# Designing a minibinder for a mycobacterial DUF4232 protein

The target is a DUF4232 domain-containing protein from Mycobacterium, possibly just one domain of it. Its site spans a helix, strands and loops, mixing nonpolar and charged residues.

Target sequence: MSNFSRAATLAVAAIVVGCGHDNVSSPPSTATSPVGAELKAAQSSYPAGTPPKISMVLRNNGSGACALPSVADGSVEVVSVTRDGTAVVGRPGRESLFNGMAAVVARGLRSVAPGDSVSVPLDVGVSRDGSAVVRTSQQTAVDGGRITSWVLDQPGKYRITARLVAVTGVHRTDLPQQCPYSGNAASAEFQVTK

Starting binder, 84 residues: GDGLTAEERAELDREFPDEKAFYEKHFPGLTPSQIARILAYFFKMLPALASTDFARRRRARESYLAEVRRLMGDEAFERYITTL

In silico complex, binder last:
């Protein structure tokens, strides 16, 4: 069957037009987010009961230095976990009074030069029954929050999705402004073995 | 006293107004001196609380919560860390 190449997508930024208006060579469709986000597991496979080492790598894709978080609490939130394509149900803890998260986020802010990155480790551990667990802390109200846990108790191929949470109302006068960002989600996959 | 100068208290109030307001709102039985001591300890622990090393953060959280418990008492502390 035909092996025709894909035609170039019409570009917003004007670039060389092909003959007769047939093609407009798109600039690369890489309207890059001001913050690049990538989620990485340190290993492709973990034995059951071993907490995976997972980090969100945040890159400043802008032209000037801006601030990014280095601590997940209040800044990077696990959104979902699947095993072999099926949702692992998150287990929310009790809502509780929650104080100091804004100060923790502020303390963890780093100035990041253009092209540089910061690595934000996720909260991982071992549950009371010995299973690996991934946790996320969420502020659910001005003075309340909860921790949600996903227990990785079955072998299989896991996919974890996390996002950068907009860190509004948090500032440091000794740092540049926070990097402009929104909706930065990323996923990582790894195997859990028996 | 609480071991803090007036300047030190003023600095904590400037650095942690929301945290102070939280204690005033939810724990009206705490004195200003007790709140200042909690905030001073929080400030001391903050580098560890914001560490990228999870084990260090967990230990710092445990230490901070133990100090809060010591300062406010067991009954109030259950409200602090718990529960719908």
């Amino acid at each position: 069957m035909s092996n025709f190449s894909r035609a170039a997508t019409l570009a917003v930024a004007a670039i060389v037009v092909g003959c007769g208006h047939d093609n407009v060579s798109s600039p690369p469709s890489t309207a890059t987010s001001p913050v690049g986000a990538e989620l990485k597991a340190a290993q492709s496979s973990y034995p059951a009961g071993t907490p995976p080492k997972i980090s969100m790598v945040l890159r400043n894709n802008g032209s000037g230095a801006c601030a990014l978080p280095s601590v997940a609490d209040g800044s990077v939130e696990v959104v979902s976990v699947t095993r072999d394509g099926t949702a692992v149900v998150g287990r929310p803890g009790r809502e509780s009074l929650f104080n100091g998260m804004a100060a923790v986020v502020a303390r963890g802010l780093r100035s990041v030069a253009p092209g540089d990155s910061v690595s934000v480790p996720l909260d991982v551990g071992v549950s009371r029954d010995g299973s690996a667990v991934v946790r996320t802390s969420q502020q659910t109200a001005v003075d309340g929050g909860r921790i949600t846990s996903w227990v990785l108790d079955q072998p299989g191929k896991y996919r974890i999705t996390a996002r950068l949470v907009a860190v509004t109302g948090v500032h440091r006068t000794d740092l540049p402004q926070q990097c402009p960002y929104s909706g930065n989600a990323a996923s990582a996959e790894f195997q859990v073995t028996k | 006293g609480d071991g803090l100068t007036a300047e030190e208290r003023a600095e904590l109030d400037r650095e942690f107004p929301d945290e102070k307001a939280f204690y005033e709102k939810h724990f009206p039985g705490l004195t200003p001196s007790q709140i200042a001591r909690i905030l001073a300890y929080f400030f001391k622990m903050l580098p560890a609380l914001a560490s990228t090393d999870f084990a260090r953060r967990r230990r710092a959280r445990e230490s901070y919560l133990a100090e809060v418990r010591r300062l406010m008492g067991d009954e109030a502390f259950e409200r602090y860390i718990t529960t719908l």

Structures and outcomes here come from computation, and no affinity is measured. Each design is compared with the parent sequence, the best so far, and its replacements carry forward only if it does better. All replacements are in the binder.

## 1. Position 22

Q: What does F22Q do in the binder's second helix?

A: Predicted affinity decreases sharply. The original Phe22 rests against target Leu97, Asn99 and Asp143, whereas the glutamine design has no reliable placement. This arrangement probably depends on the ring's nonpolar surface.

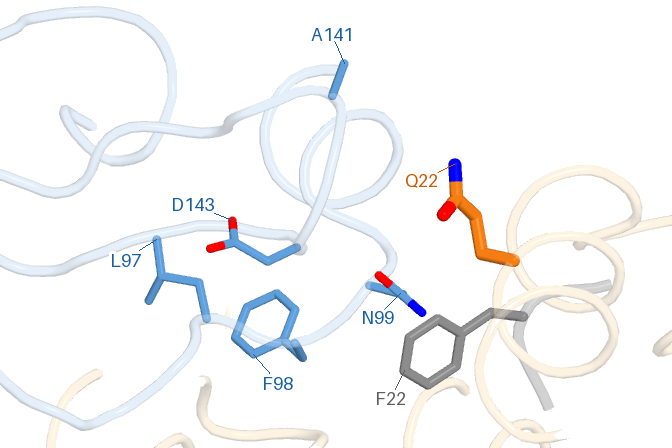
F22Q near target Leu97, Asn99 and Asp143, with the old side chain gray, the new one orange and target residues blue. These views use one predicted model apiece and draw its polar contacts as dashes; the text counts only contacts that most of the models share.

## 2. Positions 46, 50 and 81

Q: How does L46E+A50L+I81Q fare?

A: Computed binding goes far down. In the third helix, Leu46 meets target Ala103, Val104 and Arg107, and Ala50 meets Arg107; Ile81 only grazes target Ser96. No dependable pose remains. Burying a charge or crowding the target helix could explain this, but neither is tested alone.

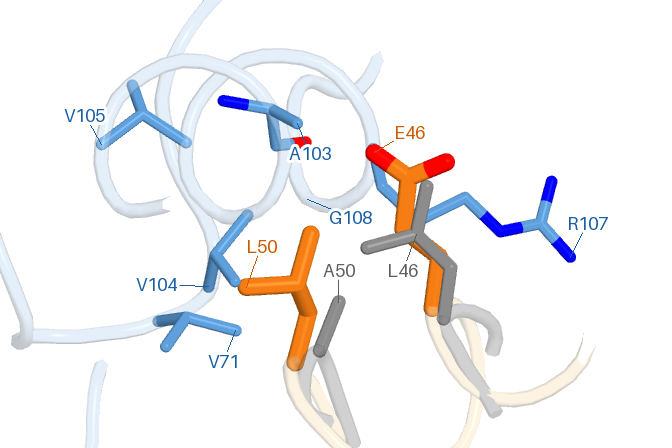
L46E+A50L overlaid on the parent pose, near target Ala103, Val104 and Arg107.

## 3. Positions 46, 54 and 81

Q: And L46F+F54Q+I81P?

A: This design is much less likely to bind, by the model, and its placement is uncertain. It enlarges Leu46, removes the Phe54 ring from target Asp123 and puts proline into the fifth helix. Any of these could be disruptive.

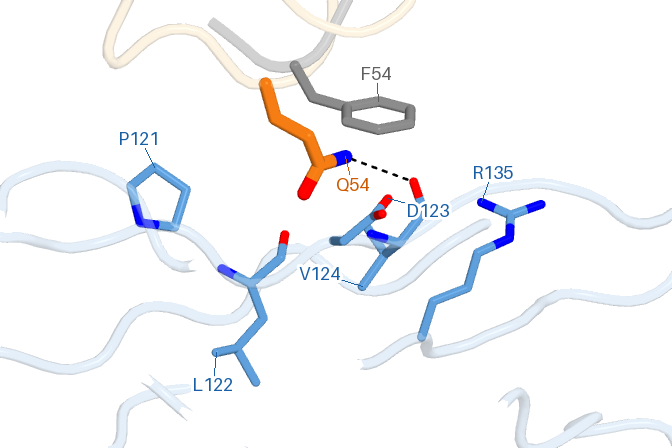
F54Q near target Pro121, Asp123 and Val124.

## 4. Position 57

Q: What follows from R57L in the fourth helix?

A: Predicted binding is greatly reduced. Arg57 lies against target Val71 and forms a salt bridge with Asp73. Leucine cannot pair with that acid, which probably explains why no convincing pose emerges.

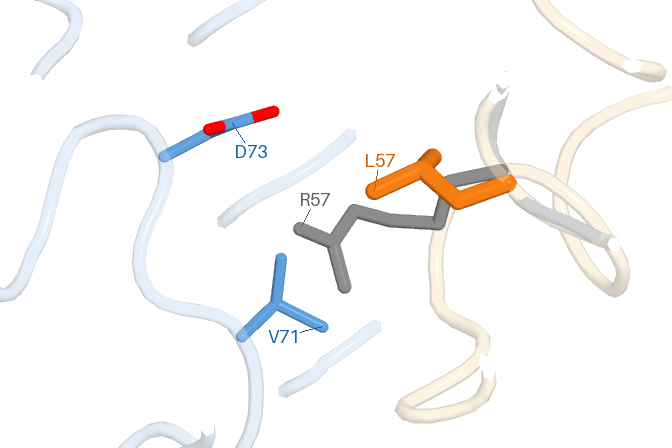
R57L overlaid on the parent pose, beside target Val71 and Asp73.

## 5. Positions 43 and 54

Q: What about F43K+F54W?

A: Predicted affinity increases, and this becomes the parent sequence. Position 43 has no consistent target contact before or after, and Trp54 meets target Asp123 as phenylalanine did. Binder Lys25 and His26 lose contacts with target Asp143 and Leu97, respectively. The contacts do not explain the gain.

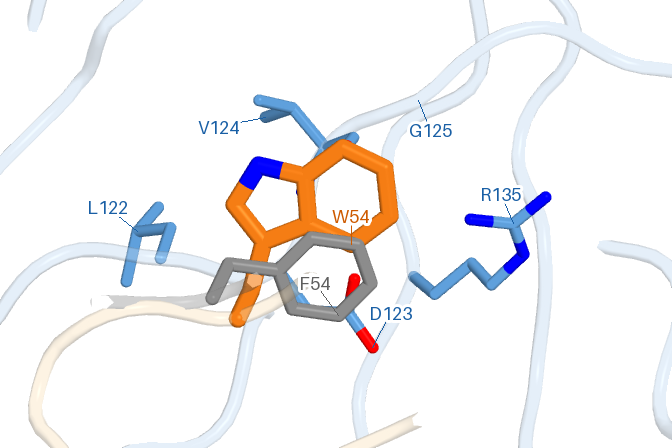
F54W near target Asp123, Val124 and Arg135.

## 6. Positions 54, 57 and 84

Q: How does W54F+R57K+L84F compare?

A: Predicted binding is improved, and all three replacements carry forward. Beyond target Asp123, Phe54 now reaches Val124, Gly125, Val126, Val133 and Arg135. Lys57 forms salt bridges with both Asp73 and Asp123, where arginine paired with Asp73 alone. Binder Arg58 gains a hydrogen bond to the target Val126 backbone, and Glu62 pairs with target Arg128. Terminal Phe84, however, only brushes the target, where leucine sat against Ser96 and Leu97.

The starting binder has Phe54 without this broad contact, so its surroundings probably matter. No single replacement can take the credit.

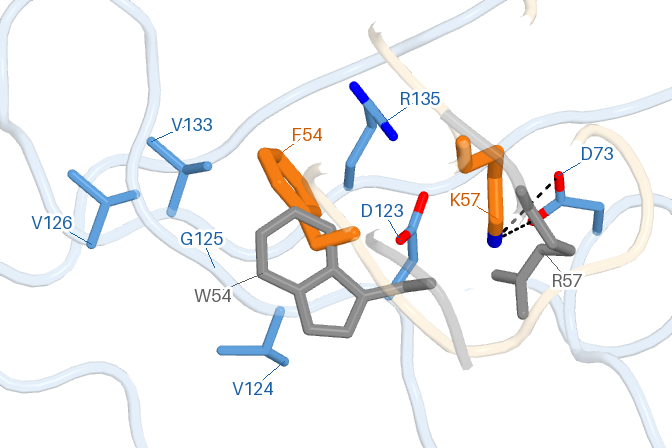
W54F+R57K near target Asp73, Asp123, Val126 and Val133.

## 7. Positions 52 and 64

Q: What happens with T52D+Y64S?

A: Computed binding goes down steeply. Loop residue Thr52 rests on target Pro121, which aspartate scarcely reaches. In the fourth helix, Tyr64 meets target Phe98, while serine merely grazes Asn99. Both replacements remove nonpolar surface, a plausible cost despite new contacts from the second helix.

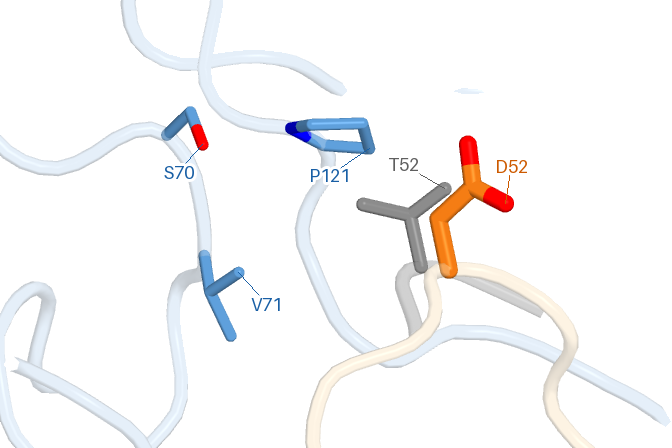
T52D near target Ser70, Val71 and Pro121.

## 8. Position 84

Q: What does F84L do at the binder's C-terminus?

A: Predicted affinity increases, giving a new parent sequence. Phenylalanine only skims target Leu97 and Gly145. Leucine settles against Leu97, Phe98 and Asn99, and makes a backbone hydrogen bond to Thr140. Its branched shape seems to fit this loop better than a flat ring.

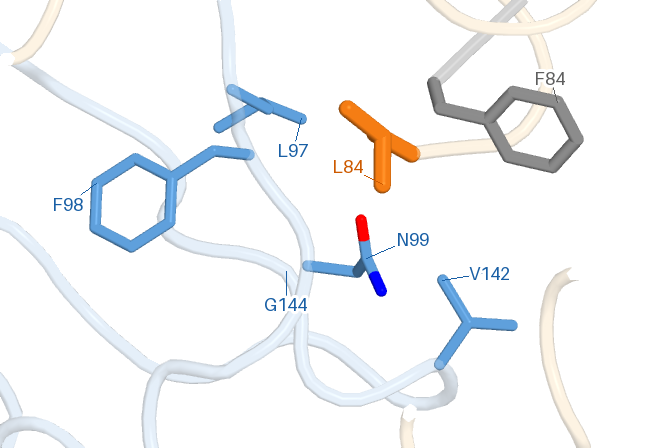
F84L near target Leu97, Phe98 and Asn99.

## 9. Position 57

Q: How does K57L fare in this parent sequence?

A: There is a large decrease in predicted affinity. Lysine's salt bridges with target Asp73 and Asp123 disappear, leucine finds no lasting contact, and the binder shifts. Together with design 4, this suggests that the acidic patch needs a positive partner.

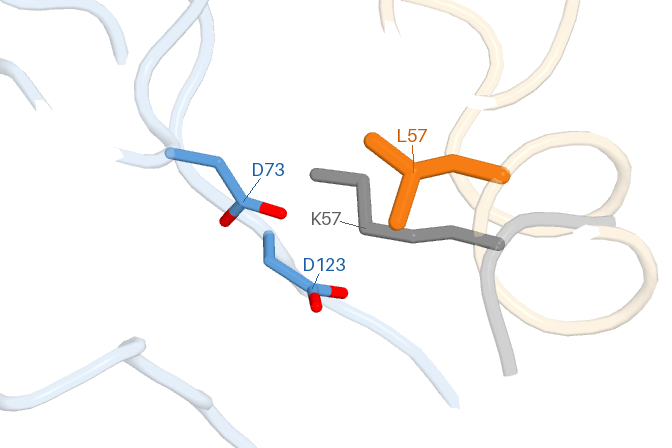
K57L beside target Asp73 and Asp123.

## 10. Positions 54 and 62

Q: What comes of F54L+E62T?

A: Predicted binding is markedly reduced. Leu54 only skims target Leu122 and Val124, giving up the ring's broad contact, and Thr62 loses glutamate's salt bridge with target Arg128. The binder moves, and either loss could be responsible.

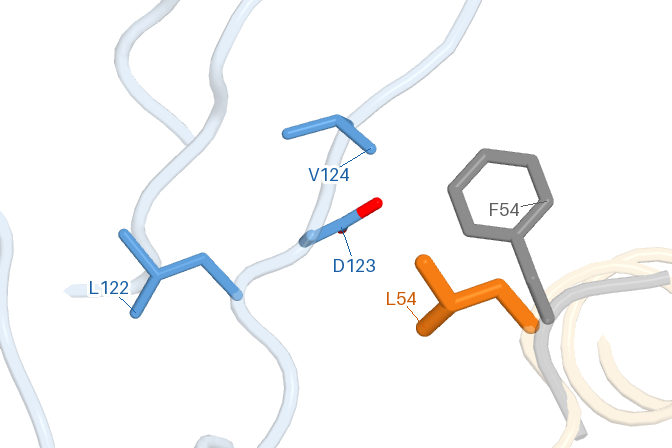
F54L, with the old binder overlaid on the new pose, near target Leu122, Asp123 and Val124.

## 11. Position 22

Q: What does F22Q do in the current parent sequence?

A: Predicted binding is essentially unchanged, so the parent sequence stays. Phe22 meets target Asn99 and Val142; glutamine keeps only Asn99, while binder Tyr23 and Phe27 gain contact with target Phe98. Unlike in design 1, the ring is dispensable, perhaps because the fourth helix now anchors the binder more firmly.

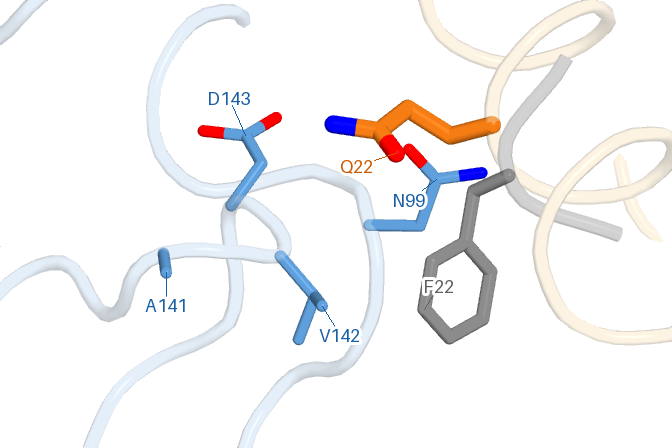
F22Q near target Asn99 and Val142.

## 12. Position 54

Q: What is the effect of F54P?

A: Computed binding goes down heavily. Proline keeps none of the ring's contacts with target Asp123 through Val126, Val133 and Arg135, and the pose changes. Lost packing is the likely cause, though proline may also alter the helix backbone.

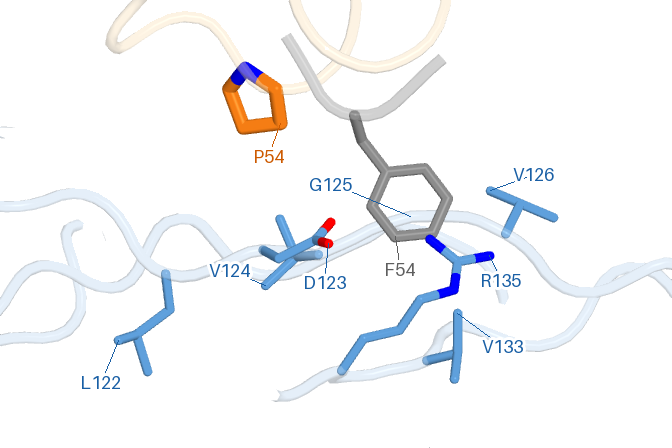
F54P near target Asp123, Val126, Val133 and Arg135.

## 13. Positions 50, 54 and 57

Q: And A50E+F54P+K57R?

A: By the model, this design is far less likely to bind, and it has no trustworthy pose. Glutamate replaces the small alanine against target Val104 and Arg107, while arginine preserves the charge facing Asp73 and Asp123. F54P alone causes a large decrease, so the other replacements cannot be judged.

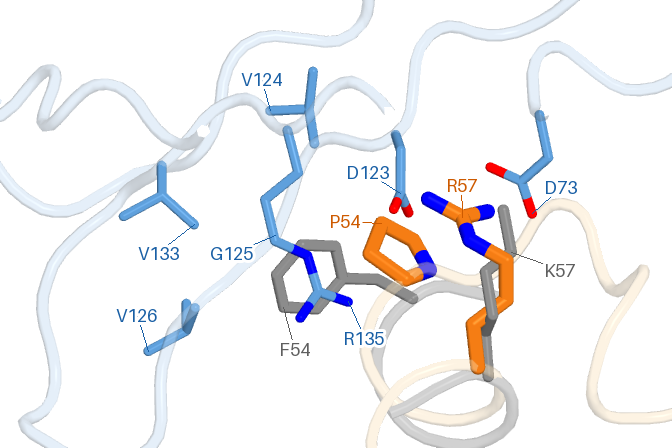
F54P+K57R overlaid on the parent pose, near target Asp73, Asp123 and Val126.

## 14. Positions 16, 61 and 84

Q: How does F16Y+R61E+L84K compare?

A: Predicted affinity decreases. Loop position 16 only grazes target Ala103 with either ring. In the fourth helix, Arg61 pairs with target Asp73 and Asp123 and touches Phe98 and Ile147; glutamate trades all this for a salt bridge with Arg135. Lys84 loses leucine's contacts, and the binder shifts. The new charge pair apparently cannot offset the combined losses.

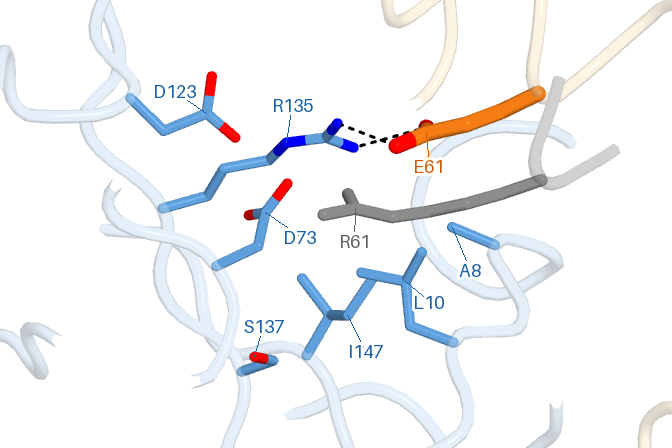
R61E near target Asp73, Asp123, Arg135 and Ile147.

## 15. Positions 19, 22 and 64

Q: What happens with E19N+F22Y+Y64F?

A: Predicted binding is strongly reduced. Asn19 removes a negative charge near target Asp143 but loosens the contact with Gly100. Tyr22 keeps target Asn99 and exchanges Val142 for Asp143, while Phe64 loses tyrosine's contact with target Phe98. Tyrosine's hydroxyl may help position 64 sit properly, but that replacement is not isolated.

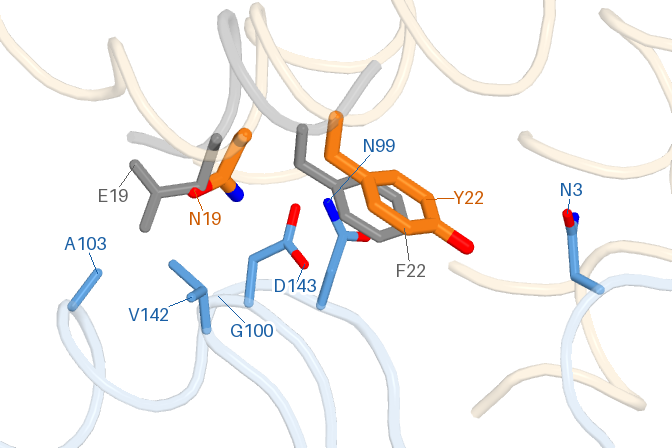
E19N+F22Y near target Asn99, Gly100, Val142 and Asp143.

## What this target wants

The best is design 8, which differs from the start only by F43K+R57K. Its modelled interface is confident, and its predicted binding is greatly improved over the start.

Final sequence: GDGLTAEERAELDREFPDEKAFYEKHFPGLTPSQIARILAYFKKMLPALASTDFARKRRARESYLAEVRRLMGDEAFERYITTL

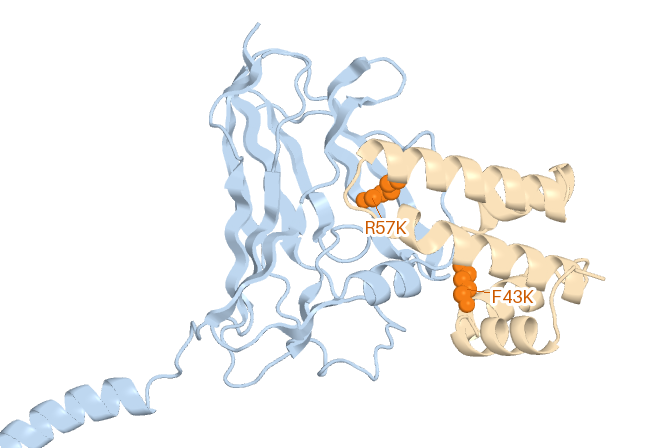
The final complex, with the target pale blue, the binder pale orange and the F43K+R57K side chains as orange spheres.

The predictions favor an interface carried by the binder's fourth helix: an aromatic ring at 54 against the target strands around Val124 and Val133, and a positive side chain at 57, lysine in the best design, facing Asp73 and Asp123. They also favor leucine over phenylalanine at 84, against target Leu97 through Asn99.

Evidence from combined replacements is less certain, but supports keeping Arg61 by the target's acidic patch, Glu62 opposite Arg128, Tyr64 on Phe98, Thr52 on Pro121, and nonpolar Leu46 and small Ala50 against the target helix.

The clearest things to avoid are leucine at 57 and proline at 54. Position 22 depends on context, tolerating glutamine in the best design but not in the starting binder.